Designing a minibinder against a DUF4377 domain-containing protein from Chitinophaga

Target sequence: MMKPFYLLLALTLLFVACRKENFDANSPKDGQVISLFVDHYITGGDGHYFLNTDRNVKLNTYVQNFERELGYTYVIKAKVVRPNQPPQDGPSYWFEYQATLNKEKYVGKDTLTLPVFGFVAPSDAVFLRKVNGTLLYLSTKLIPANDNVKATLDSIYNAAPQILDKQPRPNFALKVQYAPNDYSSYIVHSVKY

Starting binder sequence: MDLEKMTLEELEELHKEMRFLWLYLLKNSDDEEEKEKVKKIAQAAAKAVQHRWLKDGESPSSR

In silico complex, binder last:
């Protein structure tokens, strides 16, 4: 009677196959498929991707062909793409989207930090625009919480061309929350330098 | 290429497409001249988009 033994052996092999991904962000292997945790928001040049098996490990690169909605977290499968000769002014590696494993609506009220300026290889960038008198952060509307915040935002927007040329460039950041029941708008509570 | 004649939507699509092609060439091509040309187009498109983003708030076309 050896059927229970073979079943136990087969289950043991399955547990071995479920071992943690061996990923090293300092030396990623081309073609390796890993799972990423994707936070519910985007900032300029930053998709907020994390190693799913250790969400304290932020992965500071791009995921190509991934379409996402703000206000949702994801777990995705993504393949490492690593050029043989990484460029000096480009990413040393990135990911290609393969599949969504989980998608959940964010229902929290955490304050988010949105840098106003940054670098989206190969270019410096500002992440503000104005459409019909309304300021946007990327594609998301900005609703100032009060007149002082509004005046500060307008001042930064109007000075942005000159700020991009400064060395060192000021590190303005917006402190925001999603507007109630509206992931297409942020309420801006303050601007930090 | 005359970026001044393009709409903001066309510039954003050009930037996206050229950045995508640039990353593709980084992986798949040894032609440094082609990679540099595509990178320069992506950079020019990105600058044109930024210029339009910073000018749109002054548009008289608000309705």
């Amino acid at each position: 009677m050896m059927k229970p033994f073979y079943l136990l052996l087969a289950l043991t092999l399955l547990f071995v196959a479920c071992r943690k991904e061996n990923f090293d962000a300092n030396s990623p292997k081309d073609g390796q498929v890993i799972s990423l945790f994707v936070d519910h928001y985007i900032t300029g040049g930053d998709g907020h991707y994390f190693l799913n098996t250790d969400r304290n490990v932020k992965l500071n690169t791009y995921v190509q062909n991934f379409e996402r909605e703000l206000g949702y977290t994801y777990v995705i499968k993504a393949k490492v793409v690593r050029p043989n000769q990484p460029p000096q002014d480009g990413p040393s590696y990135w990911f290609e989207y393969q599949a969504t494993l989980n998608k959940e609506k964010y229902v929290g009220k955490d304050t988010l930090t949105l840098p106003v300026f940054g670098f989206v290889a190969p270019s410096d960038a500002v992440f503000l625009r104005k459409v019909n008198g309304t300021l946007l952060y990327l594609s998301t509307k900005l609703i100032p919480a009060n007149d002082n915040v509004k005046a500060t935002l307008d001042s930064i927007y109007n000075a942005a061309p000159q700020i991009l040329d400064k060395q060192p460039r000021p590190n303005f950041a917006l402190k925001v929350q999603y507007a109630p029941n509206d992931y297409s708008s942020y309420i801006v509570h303050s601007v930090k330098y | 290429m005359d970026l001044e004649k393009m709409t903001l939507e066309e510039l954003e699509e050009l930037h996206k497409e050229m950045r995508f092609l640039w990353l593709y060439l980084l992986k798949n091509s040894d032609d440094e001249e082609e990679k540099e040309k595509v990178k320069k187009i992506a950079q020019a498109a990105a600058k044109a988009v930024q210029h339009r983003w910073l000018k749109d708030g002054e548009s008289p076309s608000s309705r």

All structures and binding outcomes here come from calculation, not measurement.

Round 1. Q: What happens with alanine in place of Phe20, in the binder's first helix, and glutamate in place of Trp53, in its second? A: Computed binding goes down, so the starting design remains the incumbent. Phe20 only grazes the target's Gln64 and Asn65, and alanine makes no lasting contact. Trp53 lies against target residues Phe127, Arg129 and Leu138. Glutamate trades that packing for a salt bridge with Arg129, while binder Arg19 loses its hydrogen bond to target Tyr62. The new charge pair may not repay the lost contacts, though neither replacement is tested alone.

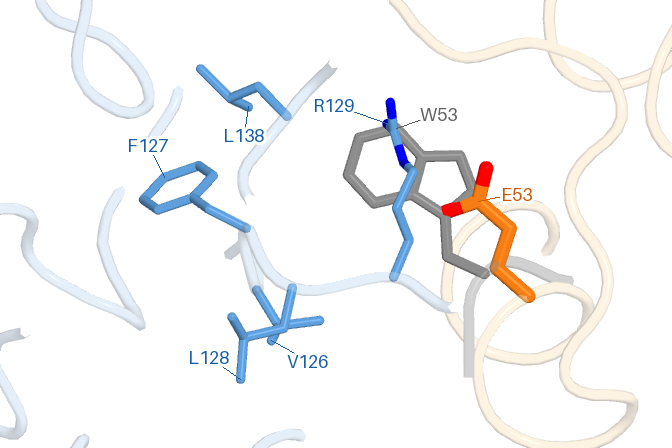
Glutamate in place of Trp53 near target Phe127, Arg129 and Leu138, with the old side chain gray, the new one orange and target residues blue. Dashes in these pictures mark polar contacts in a single prediction; only those that persist from model to model count as bonds in the text.

Round 2. Q: How does the binder fare with leucine in place of Glu12 in the first helix and alanine in place of Asp56 in the second? A: It underperforms in silico, and the incumbent stays. Leucine cannot keep Glu12's salt bridge to target Arg129, and alanine hardly reaches target Lys130, where Asp56 rests. Removing two acids beside these basic residues plausibly costs some attraction. Binder Lys47 gains a salt bridge to target Asp165, but packing thins elsewhere, including that of binder Lys27 on target Trp94.

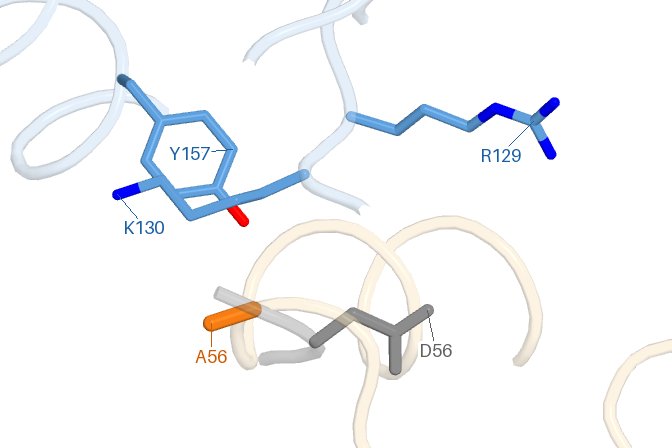
Alanine in place of Asp56, with target Arg129, Lys130 and Tyr157.

Round 3. Q: What follows from phenylalanine in place of Leu23 in the first helix, with leucine in place of Glu34 and arginine in place of Trp53 in the second? A: The calculation favors this design, which becomes the incumbent. Phe23 keeps leucine's contacts with the target's Gln64, Pro91 and Trp94 and adds Tyr62, so a broad ring seems to suit this largely aromatic patch. Position 34 has no steady target contact either way. Arg53 packs against target Arg129 despite their like charges, while the Glu12 salt bridge and the Arg19 bond to target Tyr62 disappear. Phe23 is the easiest explanation for the gain, but the three replacements cannot be separated.

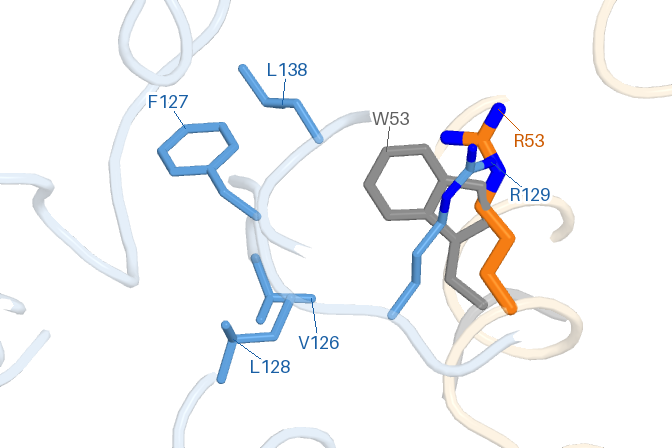
Arginine in place of Trp53, with target Phe127, Arg129 and Leu138.

Round 4. Q: What about three replacements in the first helix: phenylalanine in place of Arg19, tyrosine in place of Phe20 and isoleucine in place of Phe23? A: The result is far inferior by the score and is set aside. Phe19 leans on target Tyr62 but cannot make arginine's hydrogen bond to the backbone of target Ala121. Tyr20 meets target Gln64 just as phenylalanine does. Ile23 retains only Trp94 from the ring's patch, and binder Trp22 and Lys39 both lose touch with target Pro122. A lost polar anchor and a poorly covered patch probably both contribute.

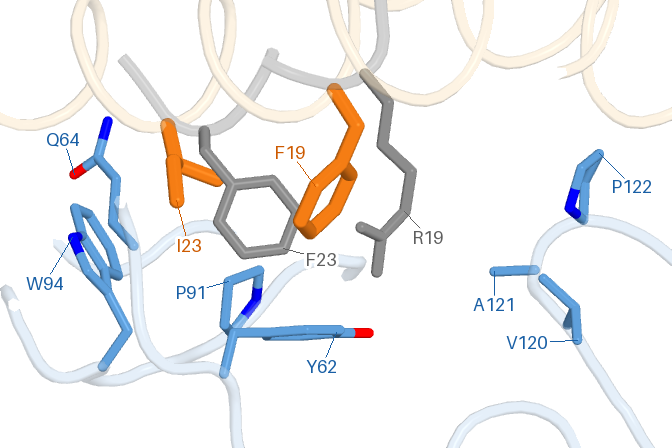
Isoleucine in place of Phe23 and phenylalanine in place of Arg19, with target Tyr62, Gln64, Pro91, Trp94 and Ala121.

Round 5. Q: What comes of serine in place of Arg19 and histidine in place of Trp22, both in the first helix? A: A much weaker binder is expected, and the incumbent holds. The variant cannot be placed reliably on the target, so only the old contacts offer clues. Trp22 covers the target's Gly90, Pro91, Ala121 and Pro122, loop residues well suited to a wide, flat ring. Histidine is smaller and more polar, and serine is probably too short to reach the Ala121 backbone.

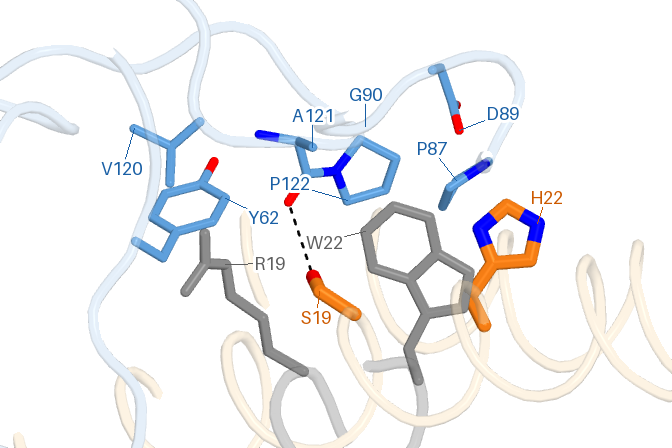
Histidine in place of Trp22 and serine in place of Arg19, with target Gly90, Ala121 and Pro122.

Round 6. Q: How do two tyrosines do, one in place of Arg19 and one in place of Lys39 in the second helix? A: Computed binding falls sharply, no dependable pose emerges, and both are dropped. In the incumbent, Lys39 forms a salt bridge with target Asp89 and lies along target Pro122. Tyrosine has no charge to offer the aspartate, and its stiff ring may be unable to copy Arg19's approach to the target backbone.

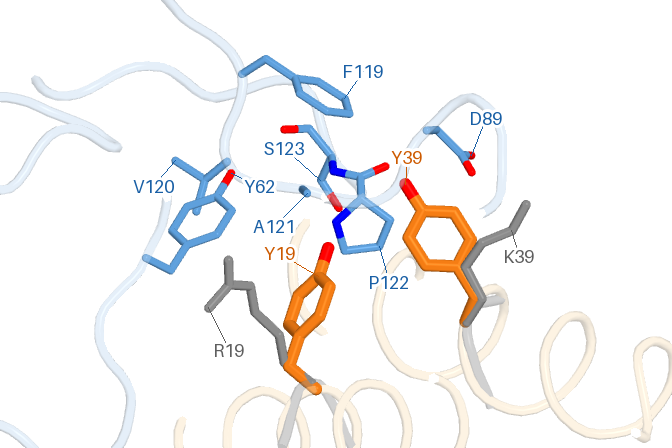
Tyrosine in place of both Lys39 and Arg19, laid onto the earlier design's pose, with target Asp89, Ala121 and Pro122.

Round 7. Q: What is the effect of asparagine in place of Phe23, plus serine in place of Ala42 and tyrosine in place of Gln50 in the second helix? A: The calculation strongly disfavors the set, leaving the incumbent unchanged. The variant's position on the target is uncertain. Ala42 only brushes target Ser123, and Gln50 sits lightly by target Asp124, Ala125, Val126 and Leu164. Losing the Phe23 ring to a small polar amide is the likeliest cause, although a bulky Tyr50 could also crowd the interface.

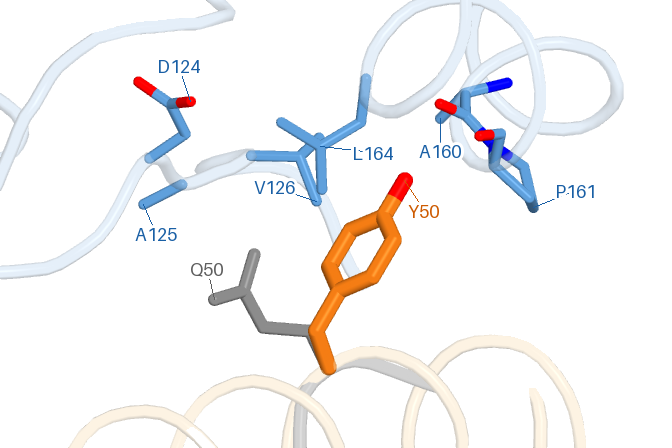
Tyrosine in place of Gln50, laid onto the earlier design's pose, with target Asp124, Ala125, Val126 and Leu164.

Round 8. Q: And aspartate in place of Trp22, with serine in place of Ala46 in the second helix? A: This pair underperforms heavily in silico and is discarded. No trustworthy complex is predicted. Ala46 has only a glancing contact with target Ser123, so suspicion falls on position 22. Aspartate would leave the target's proline-rich surface uncovered and put a negative charge near target Asp89.

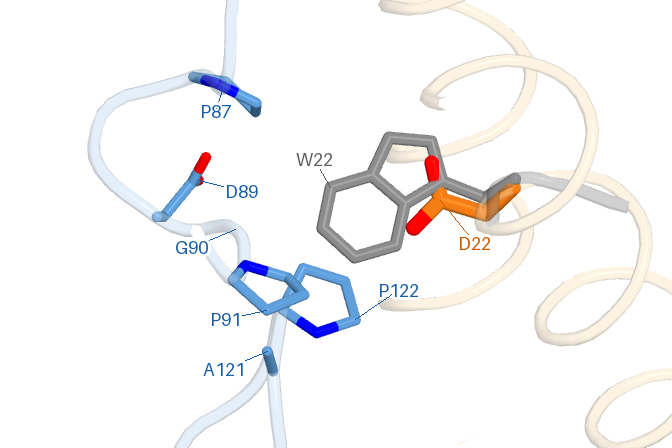
Aspartate in place of Trp22, laid onto the earlier design's pose, with target Asp89, Gly90, Pro91 and Pro122.

Round 9. Q: What results from lysine in place of Arg19 and aspartate in place of Glu32 in the second helix? A: The design is inferior by the score, so the incumbent stands. Both replacements preserve charge, yet Lys19 merely skims target Tyr62 and makes no bond to the Ala121 backbone. Asp32 gives up a faint contact with target Gln85. This suggests that position 19 depends on arginine's reach and hydrogen-bonding geometry, beyond its positive charge.

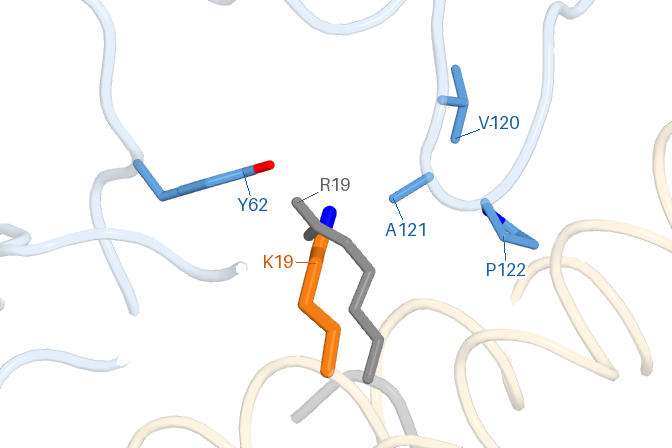
Lysine in place of Arg19, with target Tyr62 and Ala121.

Round 10. Q: Where does the design stand with aspartate in place of Phe23, valine in place of Ala42 and phenylalanine in place of Leu54 in the second helix? A: It is expected to bind far more weakly and is not kept. Asp23 abandons the patch around target Tyr62 and Trp94, and nearby binder Lys27 loses its salt bridge to target Asp30 and its hydrogen bond to the target Arg82 backbone. Val42 picks up target Pro122. Phe54 covers the same target residues as leucine (Val126, Tyr157, Ala160 and Pro161), but its backbone no longer bonds to Tyr157. As in rounds 4 and 7, losing the ring at position 23 accompanies a steep decline.

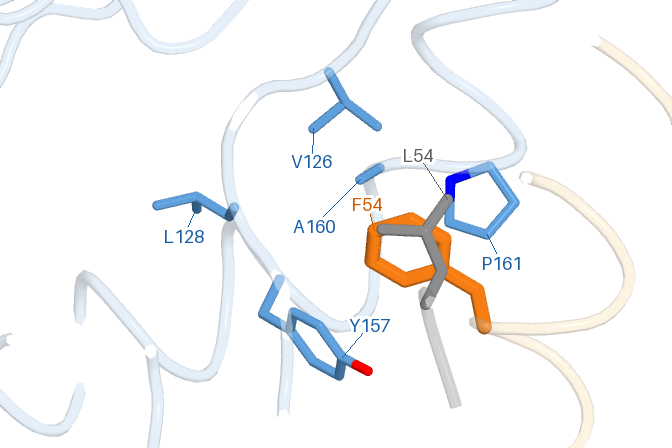
Phenylalanine in place of Leu54, with target Val126, Tyr157, Ala160 and Pro161.

Round 11. Q: What do serine in place of Ala46 and lysine in place of His51 do in the second helix? A: Computed binding goes up, and both enter the incumbent. Ser46 lightly touches target Asp124 as well as Ser123, and binder Phe23 gains contact with target Ala121. Neither residue at position 51 holds a steady contact in this comparison, so the contacts explain little of the gain. Serine's presence here does support the inference that Asp22 is the trouble in round 8.

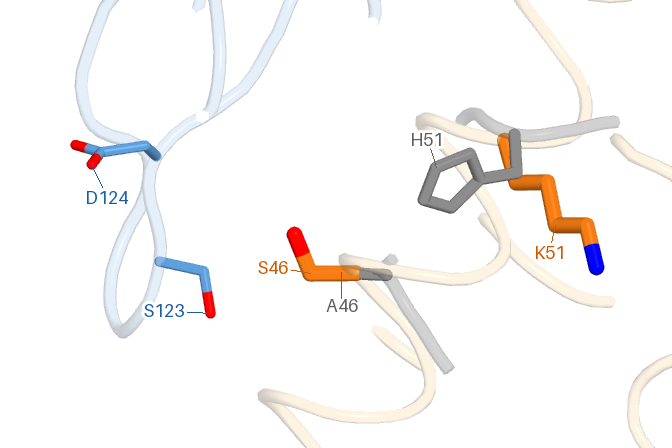
Serine in place of Ala46 and lysine in place of His51, with target Ser123 and Asp124.

Round 12. Q: How does the first helix take leucine in place of Phe20 and tryptophan in place of Lys27? A: The variant is heavily disfavored by the calculation, lacks a reliable pose and goes no further. In the incumbent, Phe20 rests on target Tyr62 and Gln64. Lys27 pairs with target Asp30, bonds to the target Arg82 backbone and runs along target Val81, Pro83 and Trp94. Tryptophan cannot reproduce that slender chain with its charged tip, which may account for the drop.

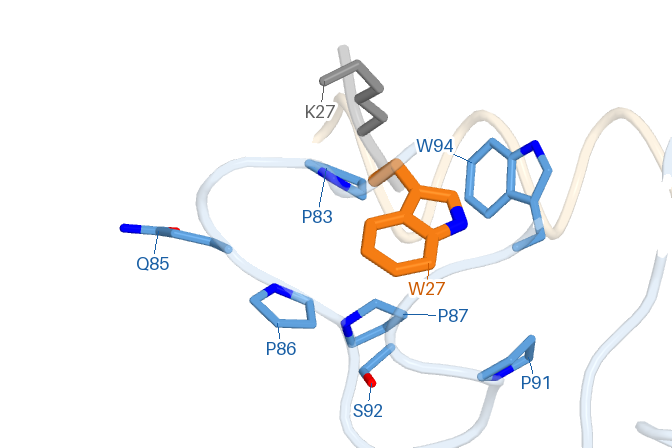
Tryptophan in place of Lys27, with target Pro83, Pro87 and Trp94.

Round 13. Q: What happens with alanine in place of Phe20 and leucine in place of Asp56? A: The pair outperforms the incumbent in silico and is carried forward. Neither new side chain keeps a steady contact, so packing on the target's Tyr62, Gln64 and Lys130 is given up at these positions. Binder Leu8 and His15 also lose contacts. However, binder Arg19 regains its bond to the target Ala121 backbone and packs on Pro122, while Trp22 again meets Ala121. The first helix may simply settle better against that loop. Phe20 appears dispensable, which points toward Glu53 in round 1 and Trp27 in round 12, though the backgrounds differ.

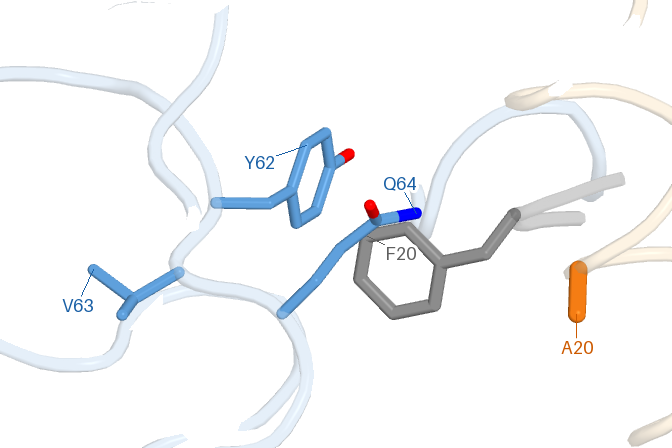
Alanine in place of Phe20, with target Tyr62, Val63 and Gln64.

Round 14. Q: What of isoleucine in place of Leu8, tyrosine in place of Glu12 and phenylalanine in place of Leu26, all in the first helix? A: By the score this design is far inferior, and the incumbent remains. Its placement on the target is unresolved. Leu8 and Glu12 have no stable contacts in the incumbent, whereas Leu26 nestles against target Pro87 and Trp94. Phenylalanine may be too large there, although effects from the other two replacements cannot be excluded.

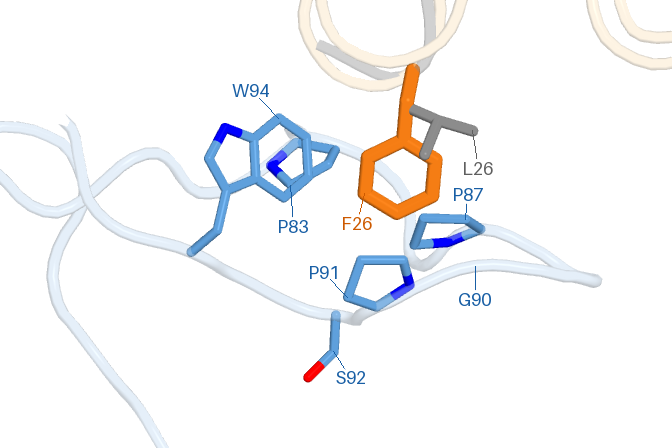
Phenylalanine in place of Leu26, laid onto the earlier design's pose, with target Pro83, Pro87 and Trp94.

Round 15. Q: How does the second helix respond to tyrosine in place of Ser46 and isoleucine in place of Leu54? A: A weaker binder is expected, so neither is adopted. Tyr46 packs on target Ser123 and Ala125, where serine makes only light contact with Ser123 and Asp124. Ile54 keeps leucine's packing on target Tyr157, Ala160 and Pro161 and its backbone bond to Tyr157. The contacts do not explain the decline. One possibility is that isoleucine, branched close to the backbone, suits the helix less well.

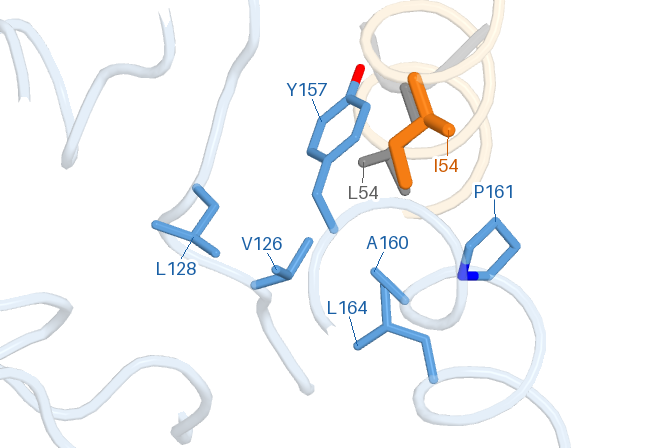
Isoleucine in place of Leu54, with target Tyr157, Ala160 and Pro161.

The best design overall is the incumbent from round 13. It carries Ala20, Phe23, Leu34, Ser46, Lys51, Arg53 and Leu56, has a confidently modelled interface, and is predicted to bind far better than the start.

Final binder sequence: MDLEKMTLEELEELHKEMRALWFYLLKNSDDEELKEKVKKIAQAASKAVQKRRLKLGESPSSR

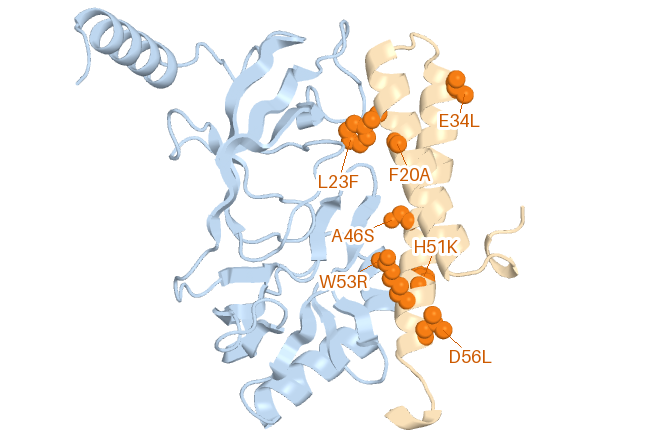
The whole final complex, with the target pale blue, the binder pale orange and side chains that differ from the start as orange spheres.

For this target, the predictions favor a first helix with a hydrophobic center: Trp22 over the target's Gly90, Pro91, Ala121 and Pro122, Phe23 against Tyr62 and Trp94, and Leu26 beside Pro87. Long basic side chains flank it, with Arg19 bonding to the target Ala121 backbone and Lys27 pairing with target Asp30. In the second helix, the final model has Lys39 paired with target Asp89, both Lys47 and Lys51 paired with target Asp165, Gln43 and Gln50 bonding to the target backbone, and Leu54 packed against target Tyr157, Ala160 and Pro161. Small residues are accommodated at binder positions 20 and 46.

The predictions argue against smaller or polar residues at 22 and 23, against replacing Arg19 even with lysine, and against aromatic rings at 26, 27 and 39. Because every round combines replacements, each of these preferences is an inference.